Designing a minibinder against a DUF2442 domain

How can a helical binder match a surface where acidic and basic side chains sit among hydrophobic groups and exposed backbone? That is the problem posed by this site on the DUF2442 domain-containing protein from a Planctomycetaceae bacterium. All structures and outcomes here come from computation, and none reflects a measured affinity.

Target sequence: MSTLTLANSPTAVEVRISDDTLTVTLADGRVVSVPISWYPRLSHALPQHRSIWEFIGRGHGIHWPELDEDISVENLLLGQPSGEGARSFSRWKQWYREKLIEQDAAANGGPAPPPGNSGVTAGTPSVS

Starting binder, 83 residues: MTEEERKKLLKELFKEVRFIYKKFVKKGGIFSEEVQKDFNEALEKVLKKFGLSVEEYAKLGLDIVPKDKEELKKLYEKLKKLQ

The predicted pose of the binder on its target:
């Protein structure tokens, strides 16, 4: 396979993320939108961490530094959601929780006690 | 180069090499000219970001440019351990 079809695959030139949608614009002009729920790490993450991304692999991949998540442009085009298993995701959630606690401790002196019967105003862990 | 700068460089290199390695594995583990090109461009990108020459990179003890699948795997595992 010295001339893989992936060598000719289009690269990403723009990424947009909302609370429910990941939209990627390709160098060939195509726009692909997928549910963010296809990628549990993105769905779980705080919005500000989802908005921090960079291209990797010559634009064939997208990396989220705060989440340690990579997404392949080819997989988006193939309609392939995350293949991450539950055990891997649980380890990542623990890592991410510890990261958030450390960041909050540096800024605000540590995690607050759980609120009483009011909901978590920051929303789900993927938003807070 | 400081130890902090070295750690940042290795982190940047690892994320590029990890993507390349995952793609290589998914495509059947064939070390092609595309894999070599992916790595060369990733290395150039990282060196440019840190203002380093290829000679200075070699002094970091990571001067193995992978030329086959075993060297790519070894580089990936080495970088992963350094994280």
């Amino acid at each position: 396979m010295s001339t893989l079809t992936l060598a000719n695959s289009p690269t990403a030139v723009e990424v947009r993320i909302s609370d429910d949608t990941l939209t990627v614009t390709l160098a060939d002009g195509r726009v692909v939108s997928v549910p963010i729920s296809w990628y549990p790490r993105l769905s779980h993450a705080l919005p500000q961490h989802r908005s921090i991304w960079e291209f990797i692999g010559r634009g064939h991949g997208i990396h989220w530094p705060e989440l340690d998540e990579d997404i392949s442009v080819e997989n988006l085009l193939l309609g392939q959601p995350s293949g991450e298993g539950a055990r891997s995701f649980s380890r990542w959630k623990q890592w991410y929780r510890e990261k958030l606690i450390e960041q909050d401790a540096a800024a605000n002196g540590g995690p607050a006690p759980p609120p009483g019967n009011s909901g978590v105003t920051a929303g789900t862990p993927s938003v807070s | 180069m400081t130890e902090e700068e070295r750690k940042k460089l290795l982190k940047e290199l690892f994320k590029e090499v990890r993507f390349i390695y995952k793609k290589f594995v998914k495509k059947g583990g064939i070390f092609s000219e595309e894999v070599q090109k992916d790595f060369n461009e990733a290395l150039e990108k990282v060196l440019k970001k840190f203002g380093l020459s290829v000679e200075e990179y070699a002094k970091l003890g990571l001067d193995i440019v992978p030329k086959d699948k075993e060297e790519l795997k070894k580089l990936y595992e080495k970088l992963k351990k350094l994280q």

Each trial mutates the incumbent, the best design so far, and is judged against it. Target residues are identified as such, and all others belong to the binder.

1. Lys22 in helix 1 grazes target Asp70, and Glu34 in helix 2 grazes target Arg58. What do K22L and E34Q do together? Result: The predicted effect is negative, and the starting design stays. The variant has no reliable pose, and such marginal original contacts do not explain the loss.

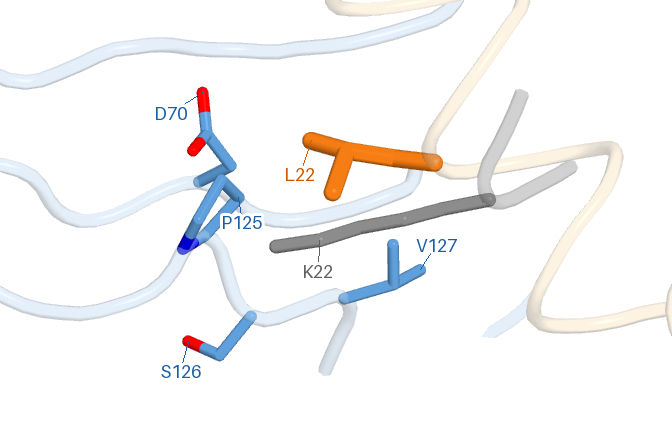
K22L near target Asp70, with the old side chain gray, the new one orange and target residues blue. The close-ups each come from a single predicted structure, whose polar contacts are dashed; the text counts only contacts that most of the models share.

2. Phe19 in helix 1 rests against target Ile56, Gly57, His60, Gly61 and Ser72, while Lys26 hydrogen-bonds to target Gln80. How do F19L and K26Y fare? Result: The predicted effect is strongly negative, and the binder cannot be placed with confidence. Leucine may cover this glycine-rich patch less well than a flat ring, although K26Y could also be responsible.

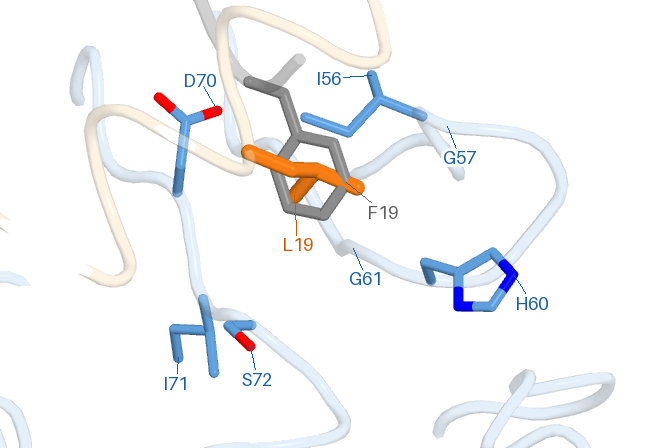
F19L among target Ile56, Gly57, His60, Gly61 and Ser72.

3. In helix 1, Glu16 lies against target Ile56 and hydrogen-bonds to the backbone of target Gly57. Arg18 forms salt bridges with target Asp68 and Asp70. What follows from E16D and R18G? Result: A large negative effect is predicted, with no dependable pose. Glycine cannot pair with the acids and tends to destabilize helices, while aspartate has less reach than glutamate. Either mutation could matter.

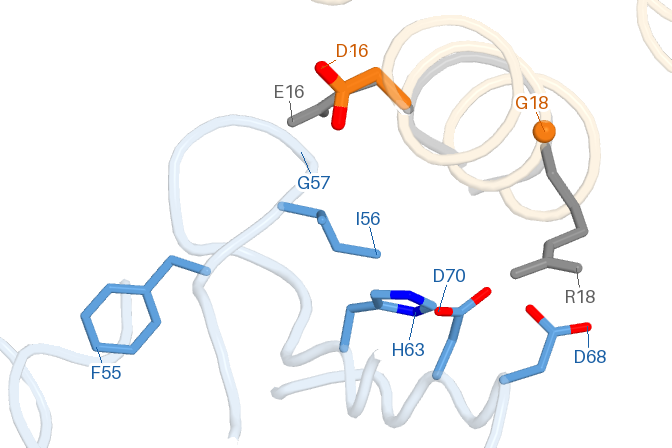
E16D and R18G, overlaid on the earlier pose, with target Ile56, Gly57, Asp68 and Asp70.

4. Phe14 in helix 1 has no lasting target contact. In helix 2, Lys37 presses against the like-charged target Arg58, and Glu41 both packs and forms a salt bridge with it. What do F14Y, K37Q and E41F bring? Result: The predicted effect is positive, and all three enter the incumbent. Phe41 lies against target Arg58, Gln37 only brushes it, and Tyr14 stays unengaged. Phe19 gains contact with target Asp70, while Lys15 loses its salt bridge to target Glu54. An aromatic face against arginine and reduced charge repulsion are both plausible benefits.

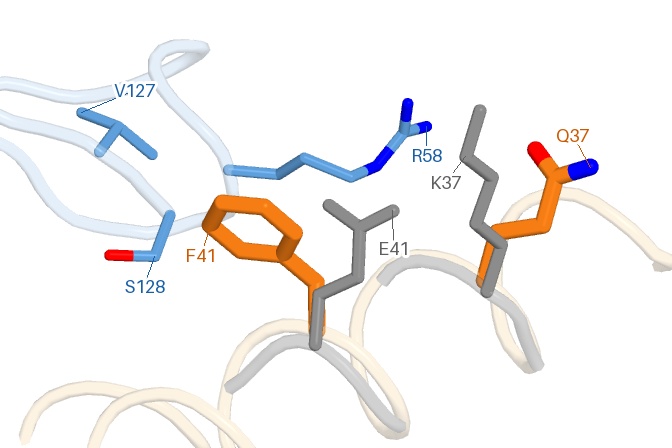
E41F and K37Q beside target Arg58.

5. Glu16 meets target Ile56 and Gly57, Lys22 skims target Asp70, and Phe41 leans on target Arg58. What happens with E16I, K22H and F41S? Result: The predicted effect is strongly negative, leaving the pose uncertain. Isoleucine's side chain cannot hydrogen-bond and serine offers little packing surface, so several losses may combine.

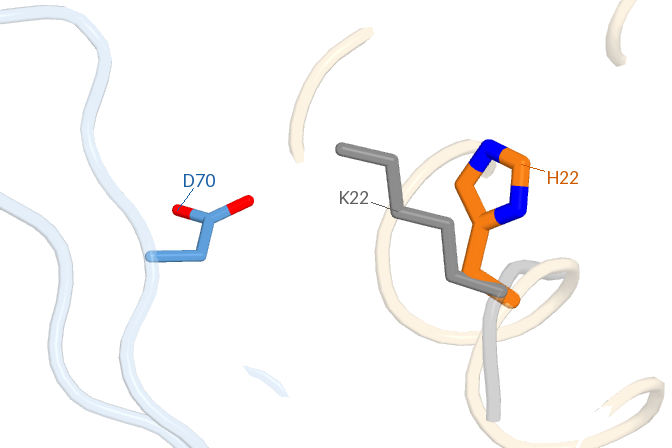
K22H, overlaid on the earlier pose, near target Asp70.

6. Arg18 pairs with target Asp68 and Asp70, and Lys26 now hydrogen-bonds to target Asn75 and Gln80. How does the design respond to R18Y and K26N? Result: The pair has a large negative predicted effect, and no trustworthy pose emerges. Losing the positive charge beside the aspartates is a likely cause, though the shorter residue at 26 may contribute.

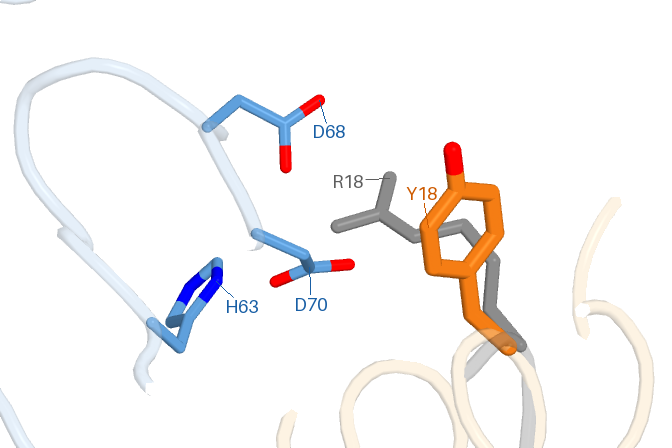
R18Y, overlaid on the earlier pose, with target His63, Asp68 and Asp70.

7. Lys22 lightly touches target Asp70, while Lys26 reaches target Asn75 and Gln80. What is the effect of K22R and K26E? Result: The predicted effect is positive, so both are carried forward. Arg22 still only grazes target Asp70, and Glu26 hydrogen-bonds to target Asn75 but not Gln80. An asparagine amide can partner either a donor or an acceptor, which may allow the charge reversal, but these contacts do not explain the gain.

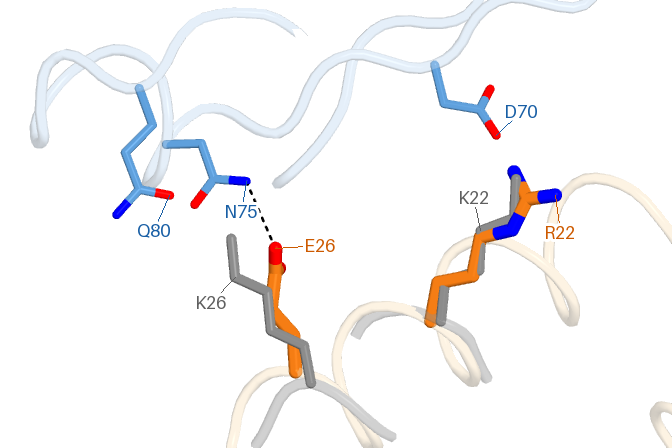
K26E and K22R with target Asp70, Asn75 and Gln80.

8. Phe41 sits against target Arg58, and Lys49, further along helix 2, makes no stable target contact. What comes of F41Q and K49M? Result: Their predicted effect is strongly negative. Gln41 still packs against target Arg58 and even hydrogen-bonds to it, while Met49 remains uninvolved. The new bond may be a poor trade for the ring, but this trial cannot separate the mutations.

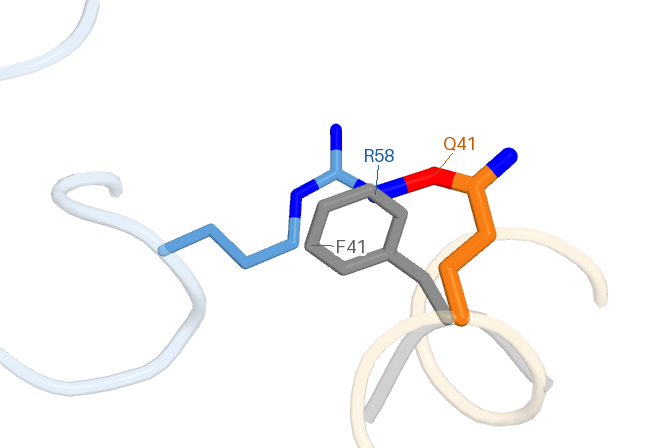
F41Q beside target Arg58, with the old binder overlaid on the new pose.

9. Glu26 hydrogen-bonds to target Asn75, Glu34 now does so to target Ser9, and Phe41 contacts target Arg58. Where do E26K, E34D and F41Y lead? Result: The incumbent holds, as the predicted effect is negative. Lys26 bonds to target Gln80 instead, Asp34 gives up target Ser9 and merely brushes Arg58, and Tyr41 keeps the packing. The altered hydrogen bonds or the added hydroxyl could account for the decline.

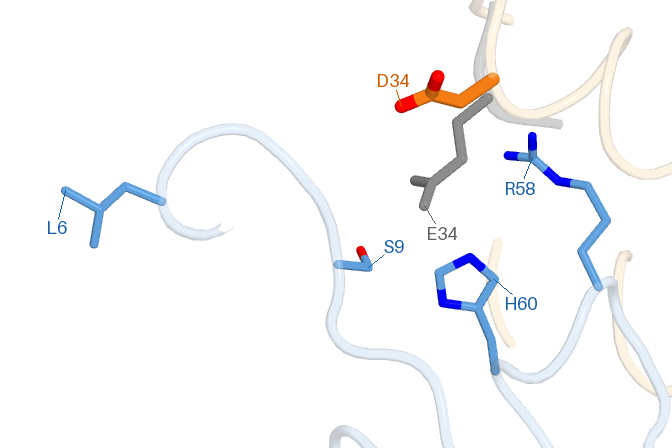
E34D with target Leu6, Ser9, Arg58 and His60.

10. Glu26 bonds to target Asn75, neighboring Lys27 forms a salt bridge with target Glu74, and Phe41 rests on target Arg58. What do E26Y, K27V and F41M do? Result: The predicted effect is negative and large, without a reliable pose. Valine cannot form the salt bridge and methionine has no aromatic face, though any of the three mutations might be costly.

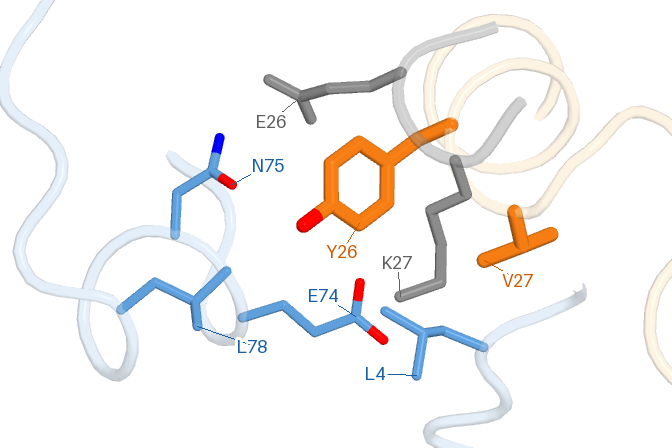
E26Y and K27V near target Glu74, Asn75 and Leu78.

11. In helix 1, Lys15 lies against target His63, and Val17 has no persistent target contact. How do K15I and V17L fare? Result: A positive effect is predicted, and the variant becomes the incumbent. Ile15 keeps the contact with target His63, while Leu17 stays off the interface. With the lysine's salt bridge already gone, a nonpolar side chain may suit the remaining packing role better. Leu17 could also help by favoring the helix.

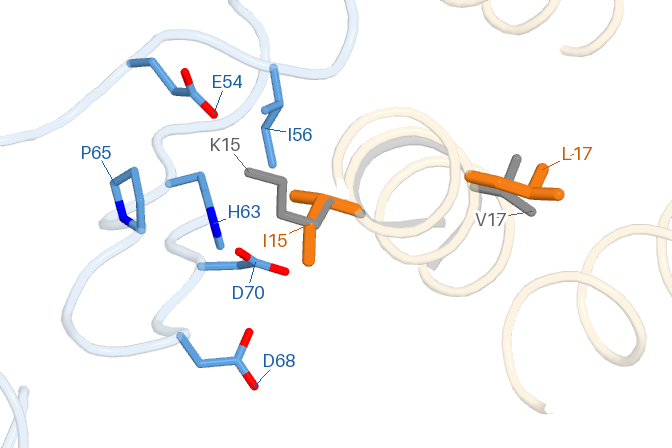
K15I and V17L with target Glu54, Ile56 and His63.

12. Ile15 touches target His63, Arg22 now has a salt bridge to target Asp70, and Glu34 skims target Ala7, Ser9 and Arg58. What follows from I15L, R22D and E34I? Result: The predicted effect is strongly negative. The binder shifts, with Leu15 still against target His63, Asp22 unengaged and Ile34 grazing target Leu4. Lys23 gains a salt bridge to target Glu74. Repulsion between Asp22 and target Asp70 is one possible cause of the loss.

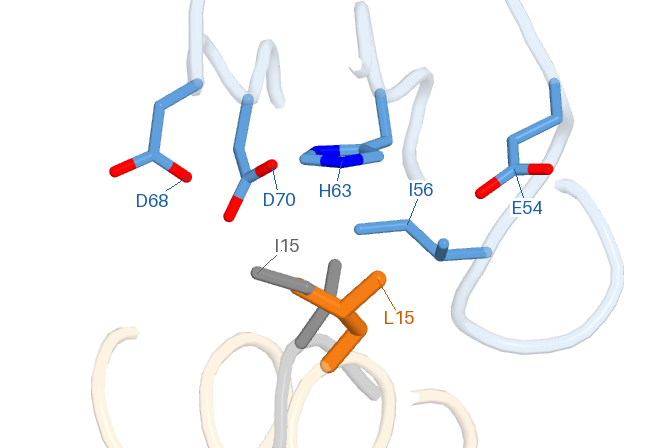
I15L with target Glu54, Ile56 and His63.

13. Glu16 packs against target Ile56 and bonds to the backbone of target Gly57. What does E16D do alone? Result: Its predicted effect is strongly negative. Asp16 retains the same contacts, so they do not explain the drop. The shorter side chain may make them with poorer geometry, or aspartate's weaker helix preference may matter.

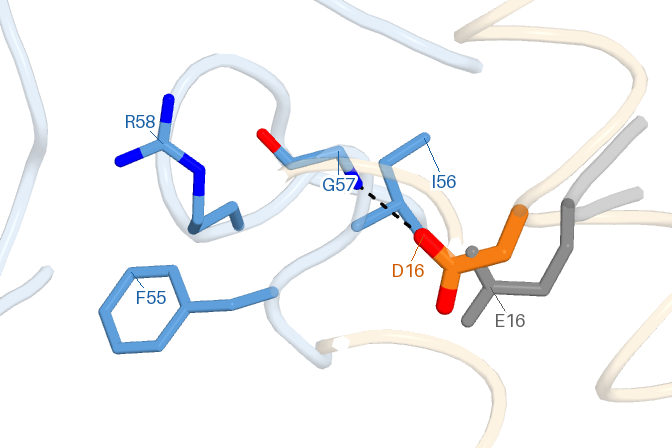
E16D beside target Phe55, Ile56, Gly57 and Arg58.

14. Arg22 forms a salt bridge with target Asp70. What happens with R22F? Result: The predicted effect is positive, and Phe22 joins the incumbent. It has no steady target contact itself, but adjacent Lys23 now packs and hydrogen-bonds with target Ser72 and pairs with target Glu74. The benefit therefore seems indirect, perhaps through better positioning of Lys23. It need not extend to other nonpolar residues, since leucine here is part of the unfavorable pair in trial 1.

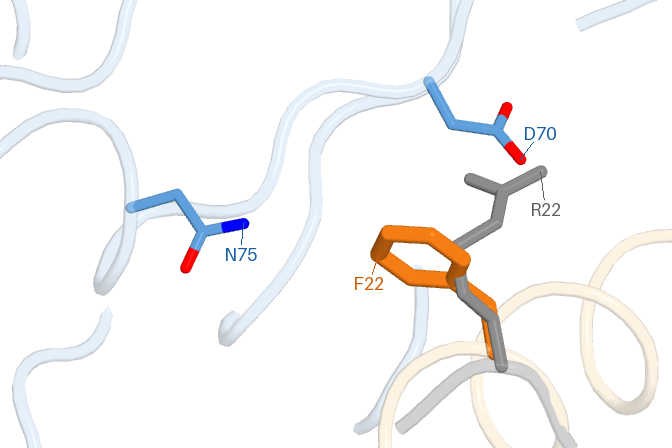
R22F near target Asp70 and Asn75.

15. Phe41 lies against target Arg58. What is the effect of F41Q by itself? Result: A large negative effect is predicted. Gln41 still touches the arginine, while Lys23 loses its packing against target Ser72. This isolates the importance of position 41 and suggests that the ring supplies something an amide cannot, plausibly a cation–π interaction.

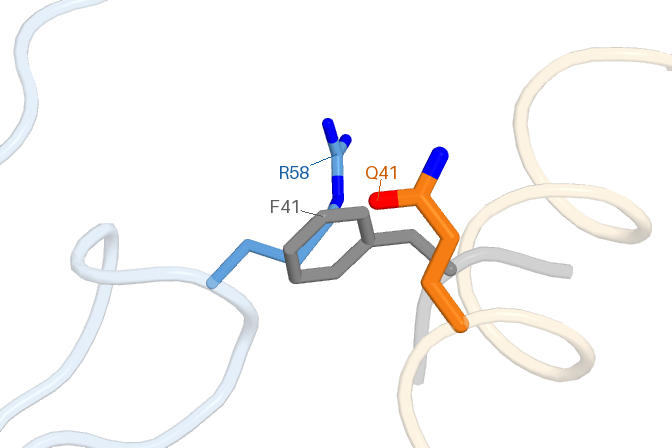
F41Q next to target Arg58.

16. Arg18 pairs with target Asp68 and Asp70. Lys23 packs against target Ser72, hydrogen-bonds to it and to target Asn75, and forms a salt bridge with target Glu74. How do R18S and K23E fare? Result: The predicted effect is strongly negative, and the placement becomes unreliable. Removing one positive charge and reversing another probably spoils the match to this acidic stretch.

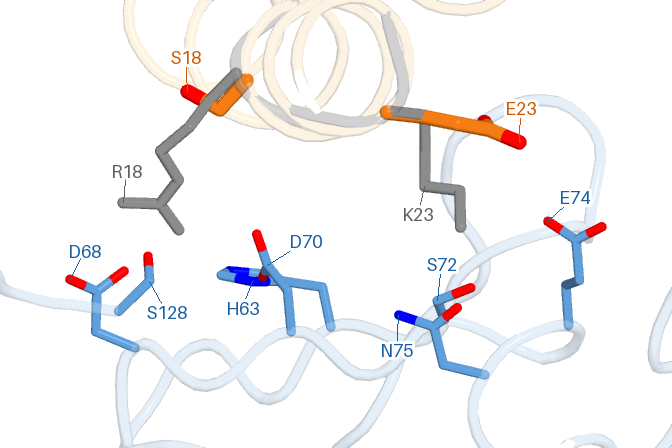
K23E and R18S, overlaid on the earlier pose, with target Asp68, Asp70, Ser72, Glu74 and Asn75.

17. Arg18 bridges target Asp68 and Asp70. What does R18F do alone? Result: The predicted effect is strongly negative, with no credible pose. Phenylalanine supplies bulk without charge or hydrogen-bond donors. The aspartates appear to need that polar chemistry, which also fits the variants carrying glycine, tyrosine and serine here.

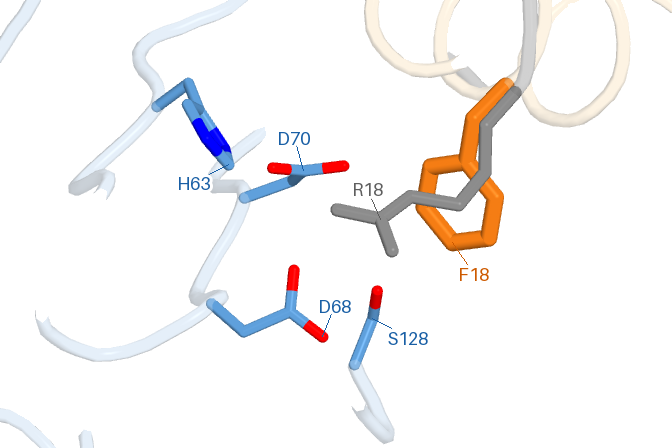
R18F, overlaid on the earlier pose, with target His63, Asp68 and Asp70.

The best design overall comes from trial 14 and carries F14Y, K15I, V17L, K22F, K26E, K37Q and E41F relative to the start. It is predicted to be far better than the starting binder, and its interface is modelled with confidence.

Final sequence: MTEEERKKLLKELYIELRFIYFKFVEKGGIFSEEVQQDFNFALEKVLKKFGLSVEEYAKLGLDIVPKDKEELKKLYEKLKKLQ

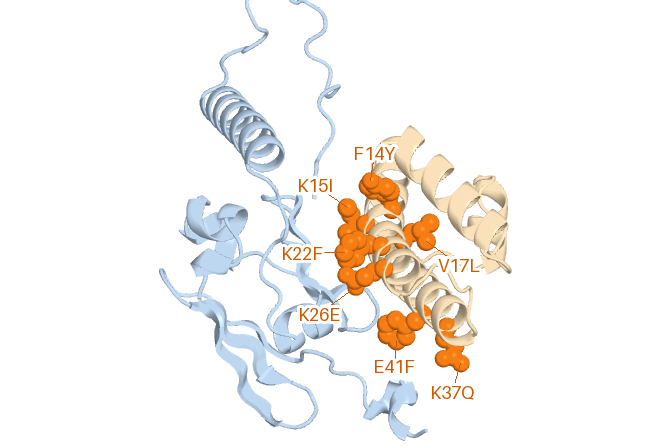
The final complex, with the target pale blue, the binder pale orange and side chains that differ from the start as orange spheres.

The predictions favor a binder whose first helix carries most of the interface. Single mutations support arginine at 18, facing target Asp68 and Asp70, and glutamate at 16, reaching target Ile56 and the Gly57 backbone. Phenylalanine is favored at 22, apparently because it helps Lys23 engage target Ser72 and Glu74. Combined mutations give less certain support to Ile15 against target His63, Phe19 over the glycine-rich patch, Glu26 at target Asn75 and Lys27 at target Glu74.

On helix 2, the predictions favor phenylalanine at 41 against target Arg58. Asp38 pairs with that same arginine and Lys45 bonds to the backbone of target Phe55, though neither is tested. The changes to avoid are an uncharged residue at 18, aspartate at 16, glutamine at 41 and, more tentatively, an acid at 22 or 23.